The starting design was an antibody Fv set against a DUF6318 domain-containing protein from Cellulomonas sp. Root137. Every structure and binding effect described here was computed, not measured.

Target sequence: MAGAVDVATYFVELYPYLFATGDVTQWEQLSAPDCVFCHDVIEDADALVAQGQRREGGTVSVGYAVGAEIGEASSYSVDLTMDEAPARVIDSDGTEVDAWSVAQSYRTGVVLLHDGAAWSIRAVEPVPVNP

Starting design: VH: EVQLVESGGGLVQPGGSLRLSCAASGFNFVIYRIHWVRQAPGKGLEWVAKINWGTGVKYYADSVKGRFTISADTSKNTAYLQMNSLRAEDTAVYYCSREVRKSTVLIMDYWGQGTLVTVSS VL: DIQMTQSPSSLSASVGDRVTITCRASQDIGTNFAWYQQKPGKAPKLLIYSATTLQSGVPSRFSGSRSGTDFTLTISSLQPEDFATYYCQQSYSRTSLTFGQGTKVEIK

Computed backbone of the complex, before any changes:
Amino acid sequence: MAGAVDVATYFVELYPYLFATGDVTQWEQLSAPDCVFCHDVIEDADALVAQGQRREGGTVSVGYAVGAEIGEASSYSVDLTMDEAPARVIDSDGTEVDAWSVAQSYRTGVVLLHDGAAWSIRAVEPVPVNP
Amino acid sequence: EVQLVESGGGLVQPGGSLRLSCAASGFNFVIYRIHWVRQAPGKGLEWVAKINWGTGVKYYADSVKGRFTISADTSKNTAYLQMNSLRAEDTAVYYCSREVRKSTVLIMDYWGQGTLVTVSS
Amino acid sequence: DIQMTQSPSSLSASVGDRVTITCRASQDIGTNFAWYQQKPGKAPKLLIYSATTLQSGVPSRFSGSRSGTDFTLTISSLQPEDFATYYCQQSYSRTSLTFGQGTKVEIK
Repeated sequence: MAGAVDVATYFVELYPYLFATGDVTQWEQLSAPDCVFCHDVIEDADALVAQGQRREGGTVSVGYAVGAEIGEASSYSVDLTMDEAPARVIDSDGTEVDAWSVAQSYRTGVVLLHDGAAWSIRAVEPVPVNP
Repeated sequence: EVQLVESGGGLVQPGGSLRLSCAASGFNFVIYRIHWVRQAPGKGLEWVAKINWGTGVKYYADSVKGRFTISADTSKNTAYLQMNSLRAEDTAVYYCSREVRKSTVLIMDYWGQGTLVTVSS
Repeated sequence: DIQMTQSPSSLSASVGDRVTITCRASQDIGTNFAWYQQKPGKAPKLLIYSATTLQSGVPSRFSGSRSGTDFTLTISSLQPEDFATYYCQQSYSRTSLTFGQGTKVEIK
């Protein structure tokens, strides 16, 4: 149980690193093949790098997090709150090409699997708190 | 229940600008990608742009890159297409559509009814 | 870009006819392929995804098949509501989605 919460927290907090660096290695290793959100994020991070861009800021801070085992053993859910700090996109010349100046809050559901050896993220669904 | 409604089309002179809106309802707009697809009178479909609101990452067809900007407003569940430096060949019905991943394949499962843009002197 | 070449560009058929439309991709795209139907004045409607899987609510007279880079849409017994334009689409390239030029199915 604590393992599921720790992995989910680590995963969502890793998000800004992908966009700052283009390094998707840890995110990809945790992503299950059928995780739509996980692979959409990889694709978008790769697209920024291909355009010569990177994101600055966007730190993700997790607040409340609660895990539960779902169905038969090996499947887990984590319900968490998270805040995403403001961010901007910088091109290869150092020019700002996009910006989000308002912090955003989410309630996020994460589904995980543990196959006896390793954790994987099967689903992530962020829901904005302050529309 | 899923609905997409386009608006903002109209008549504009070459070199002018328009902003199209795509109001979404019935789904979590933030986790889906929204596309703009256009169709010139009597012609086929041409993909224009897409955005993932959650990541903010935007994609454009070469024919519109530098002239069009896709964006979104989460508080209104609305995507926008800002079209600048319009040309006669941009004349088309503009549809917005929702992308979904089925297995490993990306498809556009819901479409709006379209909004007409006419670029004419 | 991945080119999608449909044939024929148009065809005339009678109610009850078996209709076949083909689409060829310029490279291997696997099953990253869909068929759409568009009636005059209406938005396109998804018919088939993953080359062979019918979208929910689509009549069983529609079927799709794939052989390498050749994709086929078949209507086993054409109905009056099937007179429309059909488009194929590839989604293998995430940065450059492309459609075929369309096949218009007209009443004979």

H: and L: mark the antibody's heavy and light chains, each numbered sequentially, and unprefixed residues belong to the target.

The Fv sat over an acidic helix. H:Arg33 formed salt bridges with Asp40, Glu43 and Asp44, flanked by H:Arg101 at Asp40 and L:Arg94 at Glu43. In CDR-H2, H:Asn52, H:Thr55 and H:Tyr59 hydrogen-bonded to Asp44, and H:Thr55 also packed against Tyr15 and Phe19. CDR-H1 lay along the strand from Glu125 to Pro128.

The first step was H:Ile31Leu, at a CDR-H1 residue that rested on Glu125 and Pro126. The variant was predicted to outperform the starting design and became the parent sequence. Leucine kept the Glu125 contact, but the Pro126 packing and a backbone hydrogen bond from H:Gly54 to Tyr15 dropped away. Moving the side chain's branch outward may have eased the fit, though the contacts did not explain the gain.

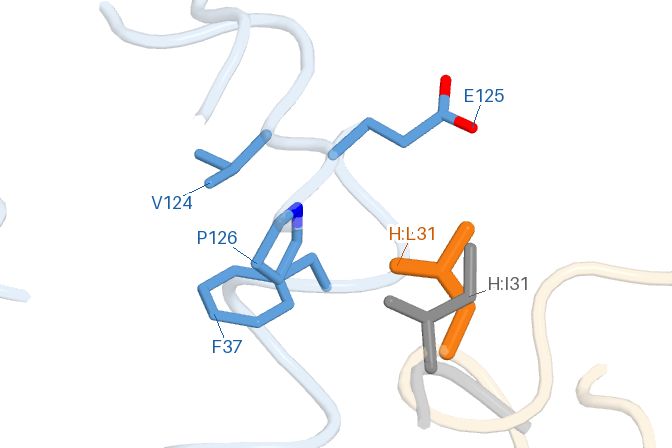
H:Ile31Leu near Phe37, Glu125 and Pro126, with the old side chain gray, the new one orange and target residues blue. Dashes in these pictures mark polar contacts in a single prediction; the text goes by what most predictions agree on, which may be fewer bonds.

The next step combined H:Asn28Ser, H:Leu31Ile and H:Gly56Arg. H:Asn28 had hydrogen-bonded to Glu125 and the Pro126 backbone, H:Leu31 had packed on Glu125, and H:Gly56 had grazed Arg55, Asp98 and Trp100. The predicted effect on binding was neutral, and the parent sequence stayed. Serine made no lasting contact and isoleucine only brushed Pro126, while arginine lay against Trp100 and the H:Gly54 bond returned. Gains in CDR-H2 may have offset losses in CDR-H1.

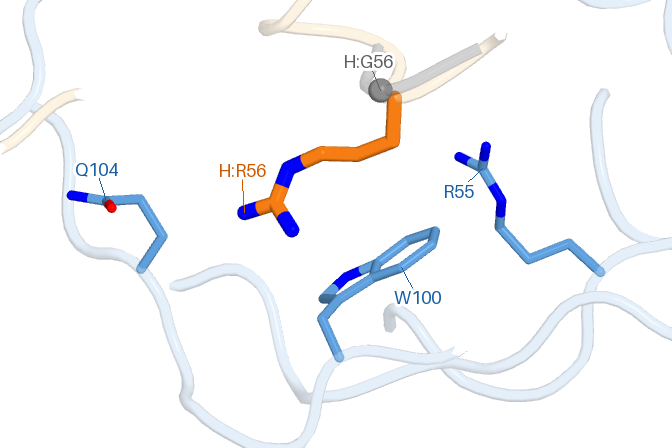
H:Gly56Arg with Arg55, Trp100 and Gln104.

H:Lys102Glu and H:Leu106Lys followed in CDR-H3, where the old lysine had no steady partner and the leucine just reached Glu43. The predicted binding outlook was positive, and both edits entered the parent sequence. H:Lys106 formed salt bridges with Asp40 and Glu43, while H:Glu102 merely skimmed Val36. H:Arg101 lost its bridges to those same acids, and H:Thr74 left Pro128. A cation probably suited this acidic surface better than leucine, although neither edit was tested alone.

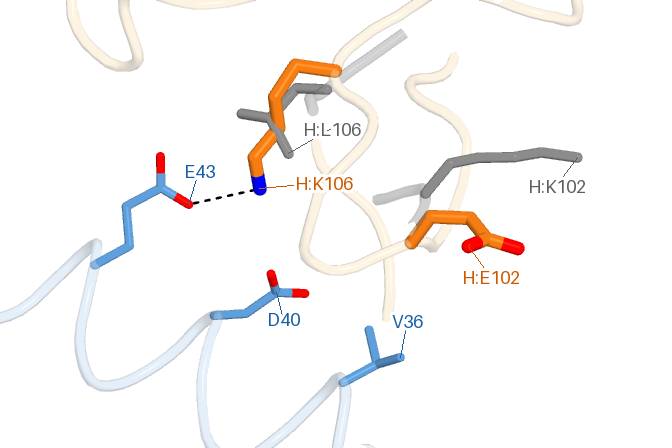
H:Leu106Lys and H:Lys102Glu with Val36, Asp40 and Glu43.

Then came H:Tyr59Asp, H:Arg101Tyr and H:Ser103Ala. H:Tyr59 had bonded to Asp44 and packed on Ala47, H:Arg101 had leaned on Val36, and H:Ser103 had brushed Val36 and His39. By prediction, this variant bound far less strongly, and it was dropped. H:Tyr101 packed on Val36 and Phe37 and bonded to Asp40, while H:Ala103 grazed Ala123 and Glu125. However, the pose shifted and CDR-H1 lost contacts along its strand. H:Asp59 now sat near Asp44 and H:Glu99 near Asp40, making charge repulsion a plausible cause.

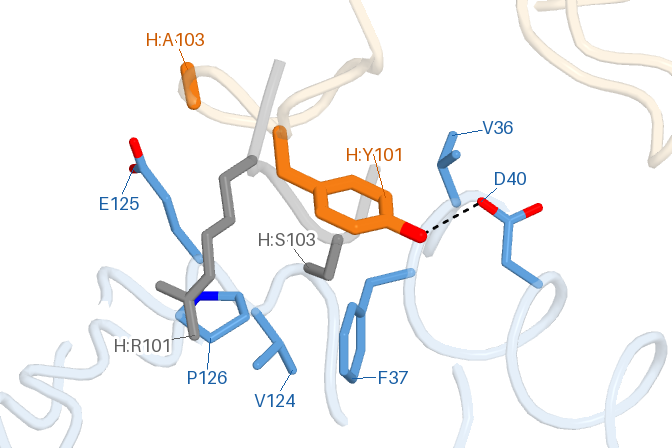
H:Arg101Tyr and H:Ser103Ala near Val36, Phe37, Asp40 and Glu125, with the parent overlaid on the variant's pose.

Another step joined H:Val30Ile, H:Gly56Glu and L:Arg94Leu. The valine had packed on Pro128, the glycine had skirted Asp98 and Trp100, and the arginine had formed a salt bridge with Glu43. Given these edits, binding was expected to be greatly diminished, so none was kept. H:Ile30 spread across Tyr106, Pro126 and Pro128, but H:Asn28 and H:Leu31 lost their hold on Pro126. H:Glu56 scarcely met Arg55 and Trp100, and L:Leu94 touched Glu43 with no charge to pair with it. Removing a cation and adding an anion probably suited this acidic target poorly.

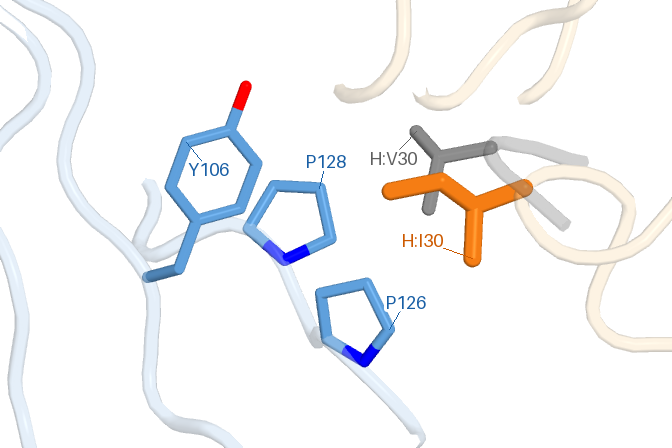
H:Val30Ile with Tyr106, Pro126 and Pro128.

H:Gly56Arg was next tried alone, replacing the glycine at the fringe of Asp98 and Trp100. The variant was predicted to bind about as well as the parent sequence, which was retained. Arginine again lay against Trp100. Such a contact can be favorable, but here it apparently added little, or only repaid the cost of losing a flexible glycine.

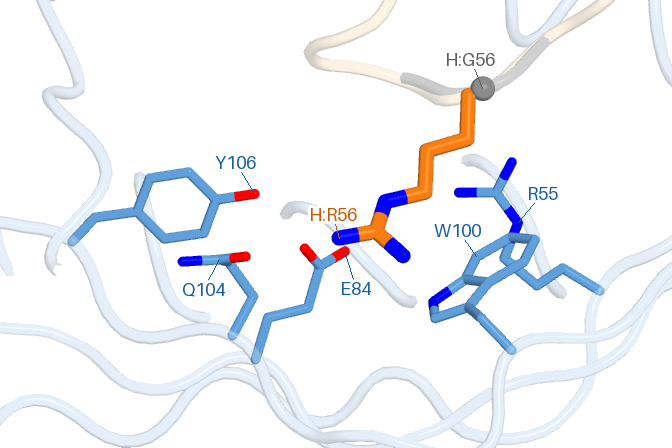
H:Gly56Arg among Arg55, Glu84, Trp100, Gln104 and Tyr106.

The following step made H:Leu31Val, H:Glu102Thr and H:Ser103Leu. H:Leu31 had packed on Glu125 and Pro126, while the other two had lightly touched Val36, the serine also reaching His39. The parent sequence was predicted to remain much the better binder. The variant took a different pose, with H:Val31 on Leu48, the H:Thr102 backbone bonded to Tyr15, and H:Leu103 among Tyr15, Met82, Glu84 and Tyr106. These contacts evidently did not make up for the original arrangement, and no single edit could be blamed.

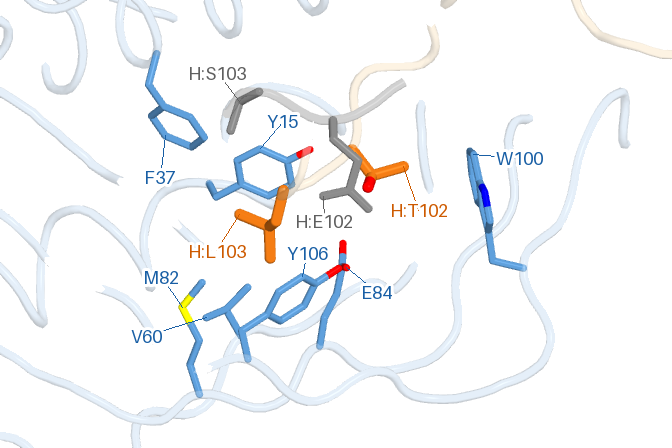
H:Ser103Leu and H:Glu102Thr near Tyr15, Met82, Glu84 and Tyr106, with the parent overlaid on the variant's pose.

H:Val57Lys changed a CDR-H2 residue that packed against Phe19 and Asp44. Its predicted effect on binding was strongly unfavorable, and it was discarded. The variant could not be placed on the target with confidence. Despite the nearby acid, this site probably needed a compact nonpolar group against Phe19, which a long, charged lysine could not supply.

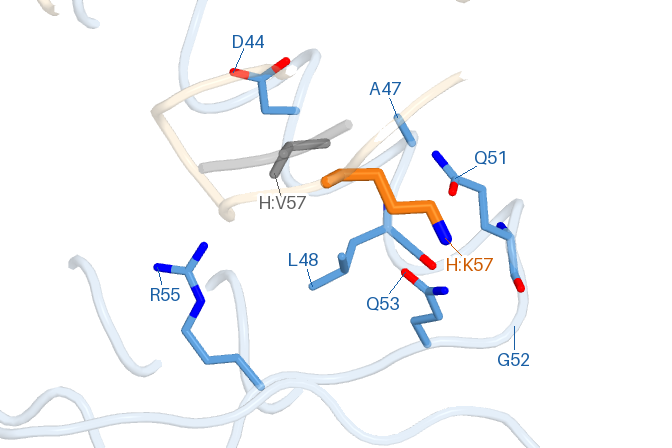
H:Val57Lys near Asp44, Ala47, Leu48 and Arg55, with the variant overlaid on the parent's pose.

L:Ser93Asp altered a CDR-L3 residue with no regular target contact. The predicted binding outlook was negative, and serine stayed. Aspartate found no partner either, so direct contacts offered no explanation. Longer-range repulsion from the acidic helix, or a change in loop shape, may have been responsible.

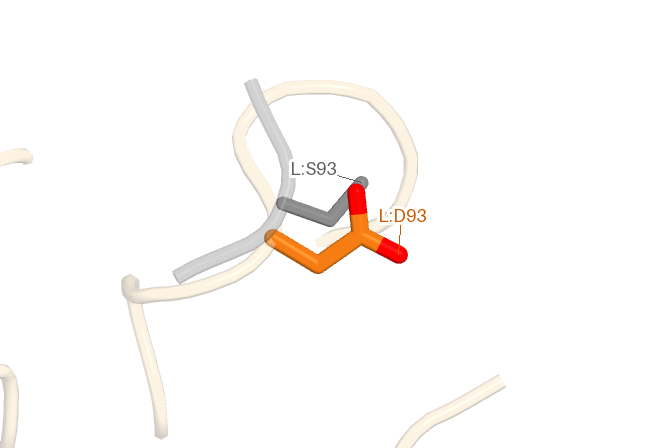
L:Ser93Asp, with no target residue near enough to be drawn.

H:Arg33Thr was then paired with H:Thr55Ile. H:Arg33 had bridged Asp40, Glu43 and Asp44, while H:Thr55 had packed on Phe19 and Asp44 and bonded to Asp44 and, through its backbone, Arg55. The variant was modelled as binding far less strongly and was set aside. No reliable pose emerged. Losing both the central positive charge and a hydroxyl directed at Asp44 probably left the acidic helix without key partners.

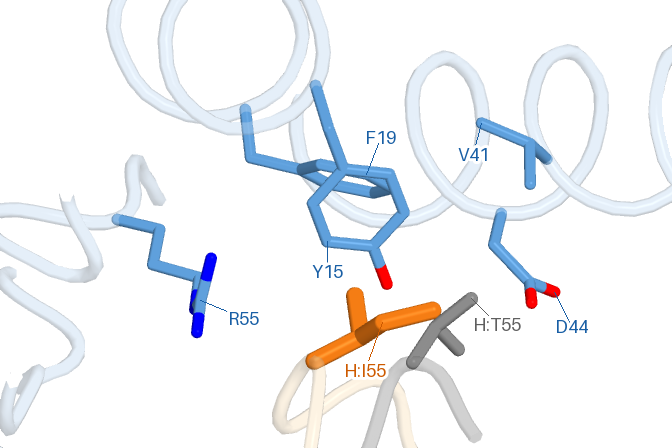
H:Thr55Ile with Tyr15, Phe19, Val41, Asp44 and Arg55.

The next step comprised H:Glu102Arg, H:Lys106Arg and L:Ser91Arg. H:Glu102 had grazed Val36, H:Lys106 had bridged Asp40 and Glu43, and L:Ser91 had stood clear of the target. With these edits, the expectation was diminished binding, and the parent sequence stood. H:Arg106 reproduced the lysine's salt bridges, but the other new arginines found no stable partners. H:Thr55 gained packing on Val41 and H:Thr74 on Pro128, while H:Arg33 lost its packing on Asp40. Extra positive charge was apparently not enough when it made no new pairings.

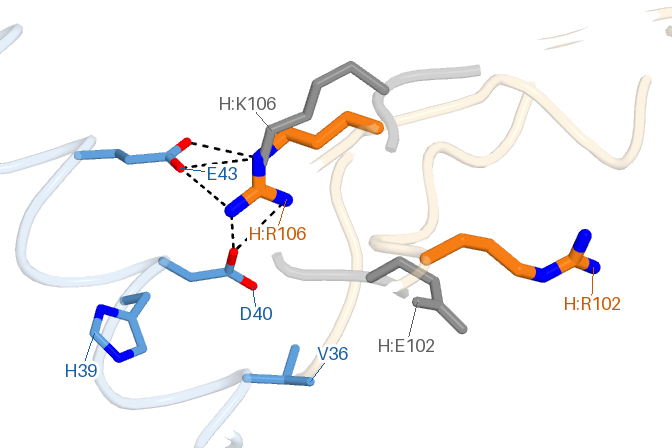
H:Lys106Arg and H:Glu102Arg with Val36, His39, Asp40 and Glu43.

H:Leu31Ile, H:Arg33Lys and H:Thr55Ile came next. These replaced the leucine on Glu125 and Pro126, the arginine spanning the acidic helix, and the threonine bonded to Asp44 and Arg55. The variant was predicted to bind far less avidly than the parent sequence and was not kept. The pose shifted, carrying H:Ile31 to Tyr106 and Pro128. H:Lys33 bridged Asp40 and Asp44 but missed Glu43, and H:Ile55 packed on Tyr15 and Phe19 without the hydrogen bonds. Preserving charge and approximate shape seemed insufficient, perhaps because arginine's broad guanidinium group and threonine's hydroxyl set the geometry.

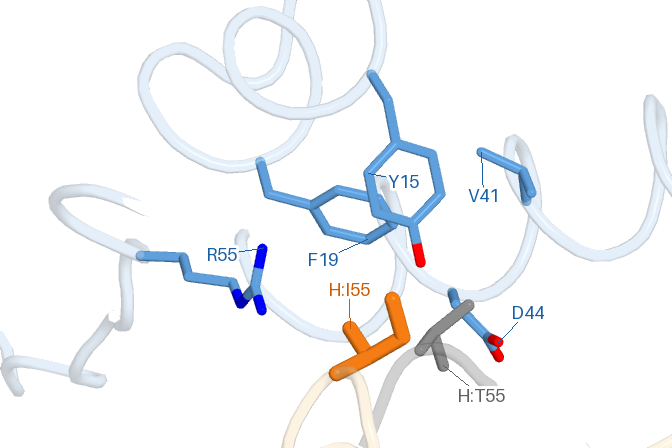
H:Thr55Ile beside Tyr15, Phe19, Val41, Asp44 and Arg55.

A further step brought H:Gly56Ile, H:Glu102Leu and L:Arg94Ser. The glycine had skirted Asp98 and Trp100, the glutamate had brushed Val36, and the arginine had paired with Glu43. The parent sequence was predicted to be the better binder and was retained. H:Ile56 packed on Trp100, H:Leu102 made no steady contact, and L:Ser94 touched Glu43 without a salt bridge. H:Arg101 regained its bridge to Asp40. As with L:Arg94Leu, the lost light-chain charge was a possible cause, but it was not isolated.

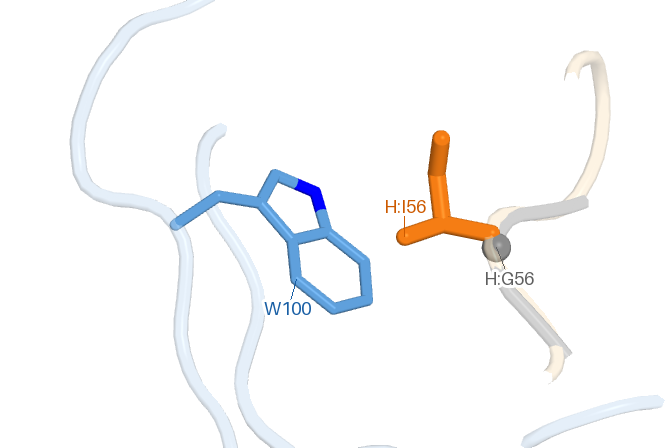
H:Gly56Ile with Trp100.

H:Trp53Pro, H:Gly56Arg and H:Thr104Gly were then made together. Neither the tryptophan nor the threonine had held a steady contact, and the glycine lay at the edge of Asp98 and Trp100. The predicted effect on binding was favorable, and all three were carried forward. H:Arg56 packed on Trp100, while H:Pro53 and H:Gly104 stayed off the target. H:Arg101 gained packing on His39 and salt bridges with Asp40 and Glu43, although L:Arg94 lost its packing on Glu43. Since H:Gly56Arg alone had been neutral, the gain probably required at least one of the other edits, perhaps through reshaping a loop.

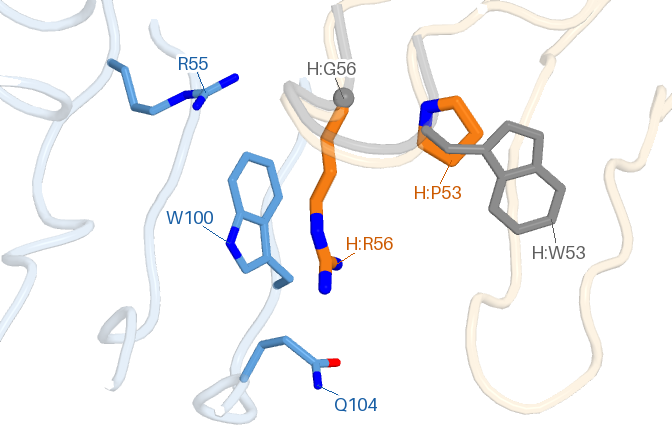
H:Gly56Arg and H:Trp53Pro with Arg55, Trp100 and Gln104.

This variant was the best design overall, with a confidently modelled interface and predicted binding far better than at the start. It carried H:Ile31Leu, H:Trp53Pro, H:Gly56Arg, H:Lys102Glu, H:Thr104Gly and H:Leu106Lys, with the light chain unchanged.

Final design: VH: EVQLVESGGGLVQPGGSLRLSCAASGFNFVLYRIHWVRQAPGKGLEWVAKINPGTRVKYYADSVKGRFTISADTSKNTAYLQMNSLRAEDTAVYYCSREVRESGVKIMDYWGQGTLVTVSS VL: DIQMTQSPSSLSASVGDRVTITCRASQDIGTNFAWYQQKPGKAPKLLIYSATTLQSGVPSRFSGSRSGTDFTLTISSLQPEDFATYYCQQSYSRTSLTFGQGTKVEIK

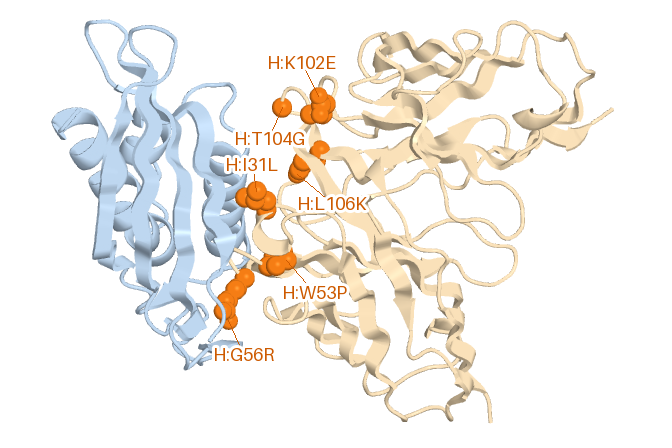
The final complex, with the target pale blue, the binder pale orange and side chains that differ from the start shown as orange spheres.

Against this target, the predictions favored well-placed cations over Asp40, Glu43 and Asp44, with H:Arg33 at the center and H:Arg101 and H:Lys106 alongside. Around Asp44 they favored the hydrogen-bond donors H:Asn52, H:Thr55 and H:Tyr59, with compact H:Val57 against Phe19. H:Asn28, H:Val30 and H:Leu31 supplied a hydrogen bond and modest nonpolar packing along Glu125 to Pro128. At the rim, H:Lys58 paired with Asp98, L:Arg94 ended up against Asp46, and arginine was tolerated at H:56.

The predictions argued directly against lysine at H:57 and aspartate at L:93. From combined edits, and so less certainly, they discouraged replacing H:Arg33, H:Thr55 or L:Arg94, placing an acid beside Asp44, and adding arginines that had no partner. New contacts gained while the pose moved did not bring better predicted binding.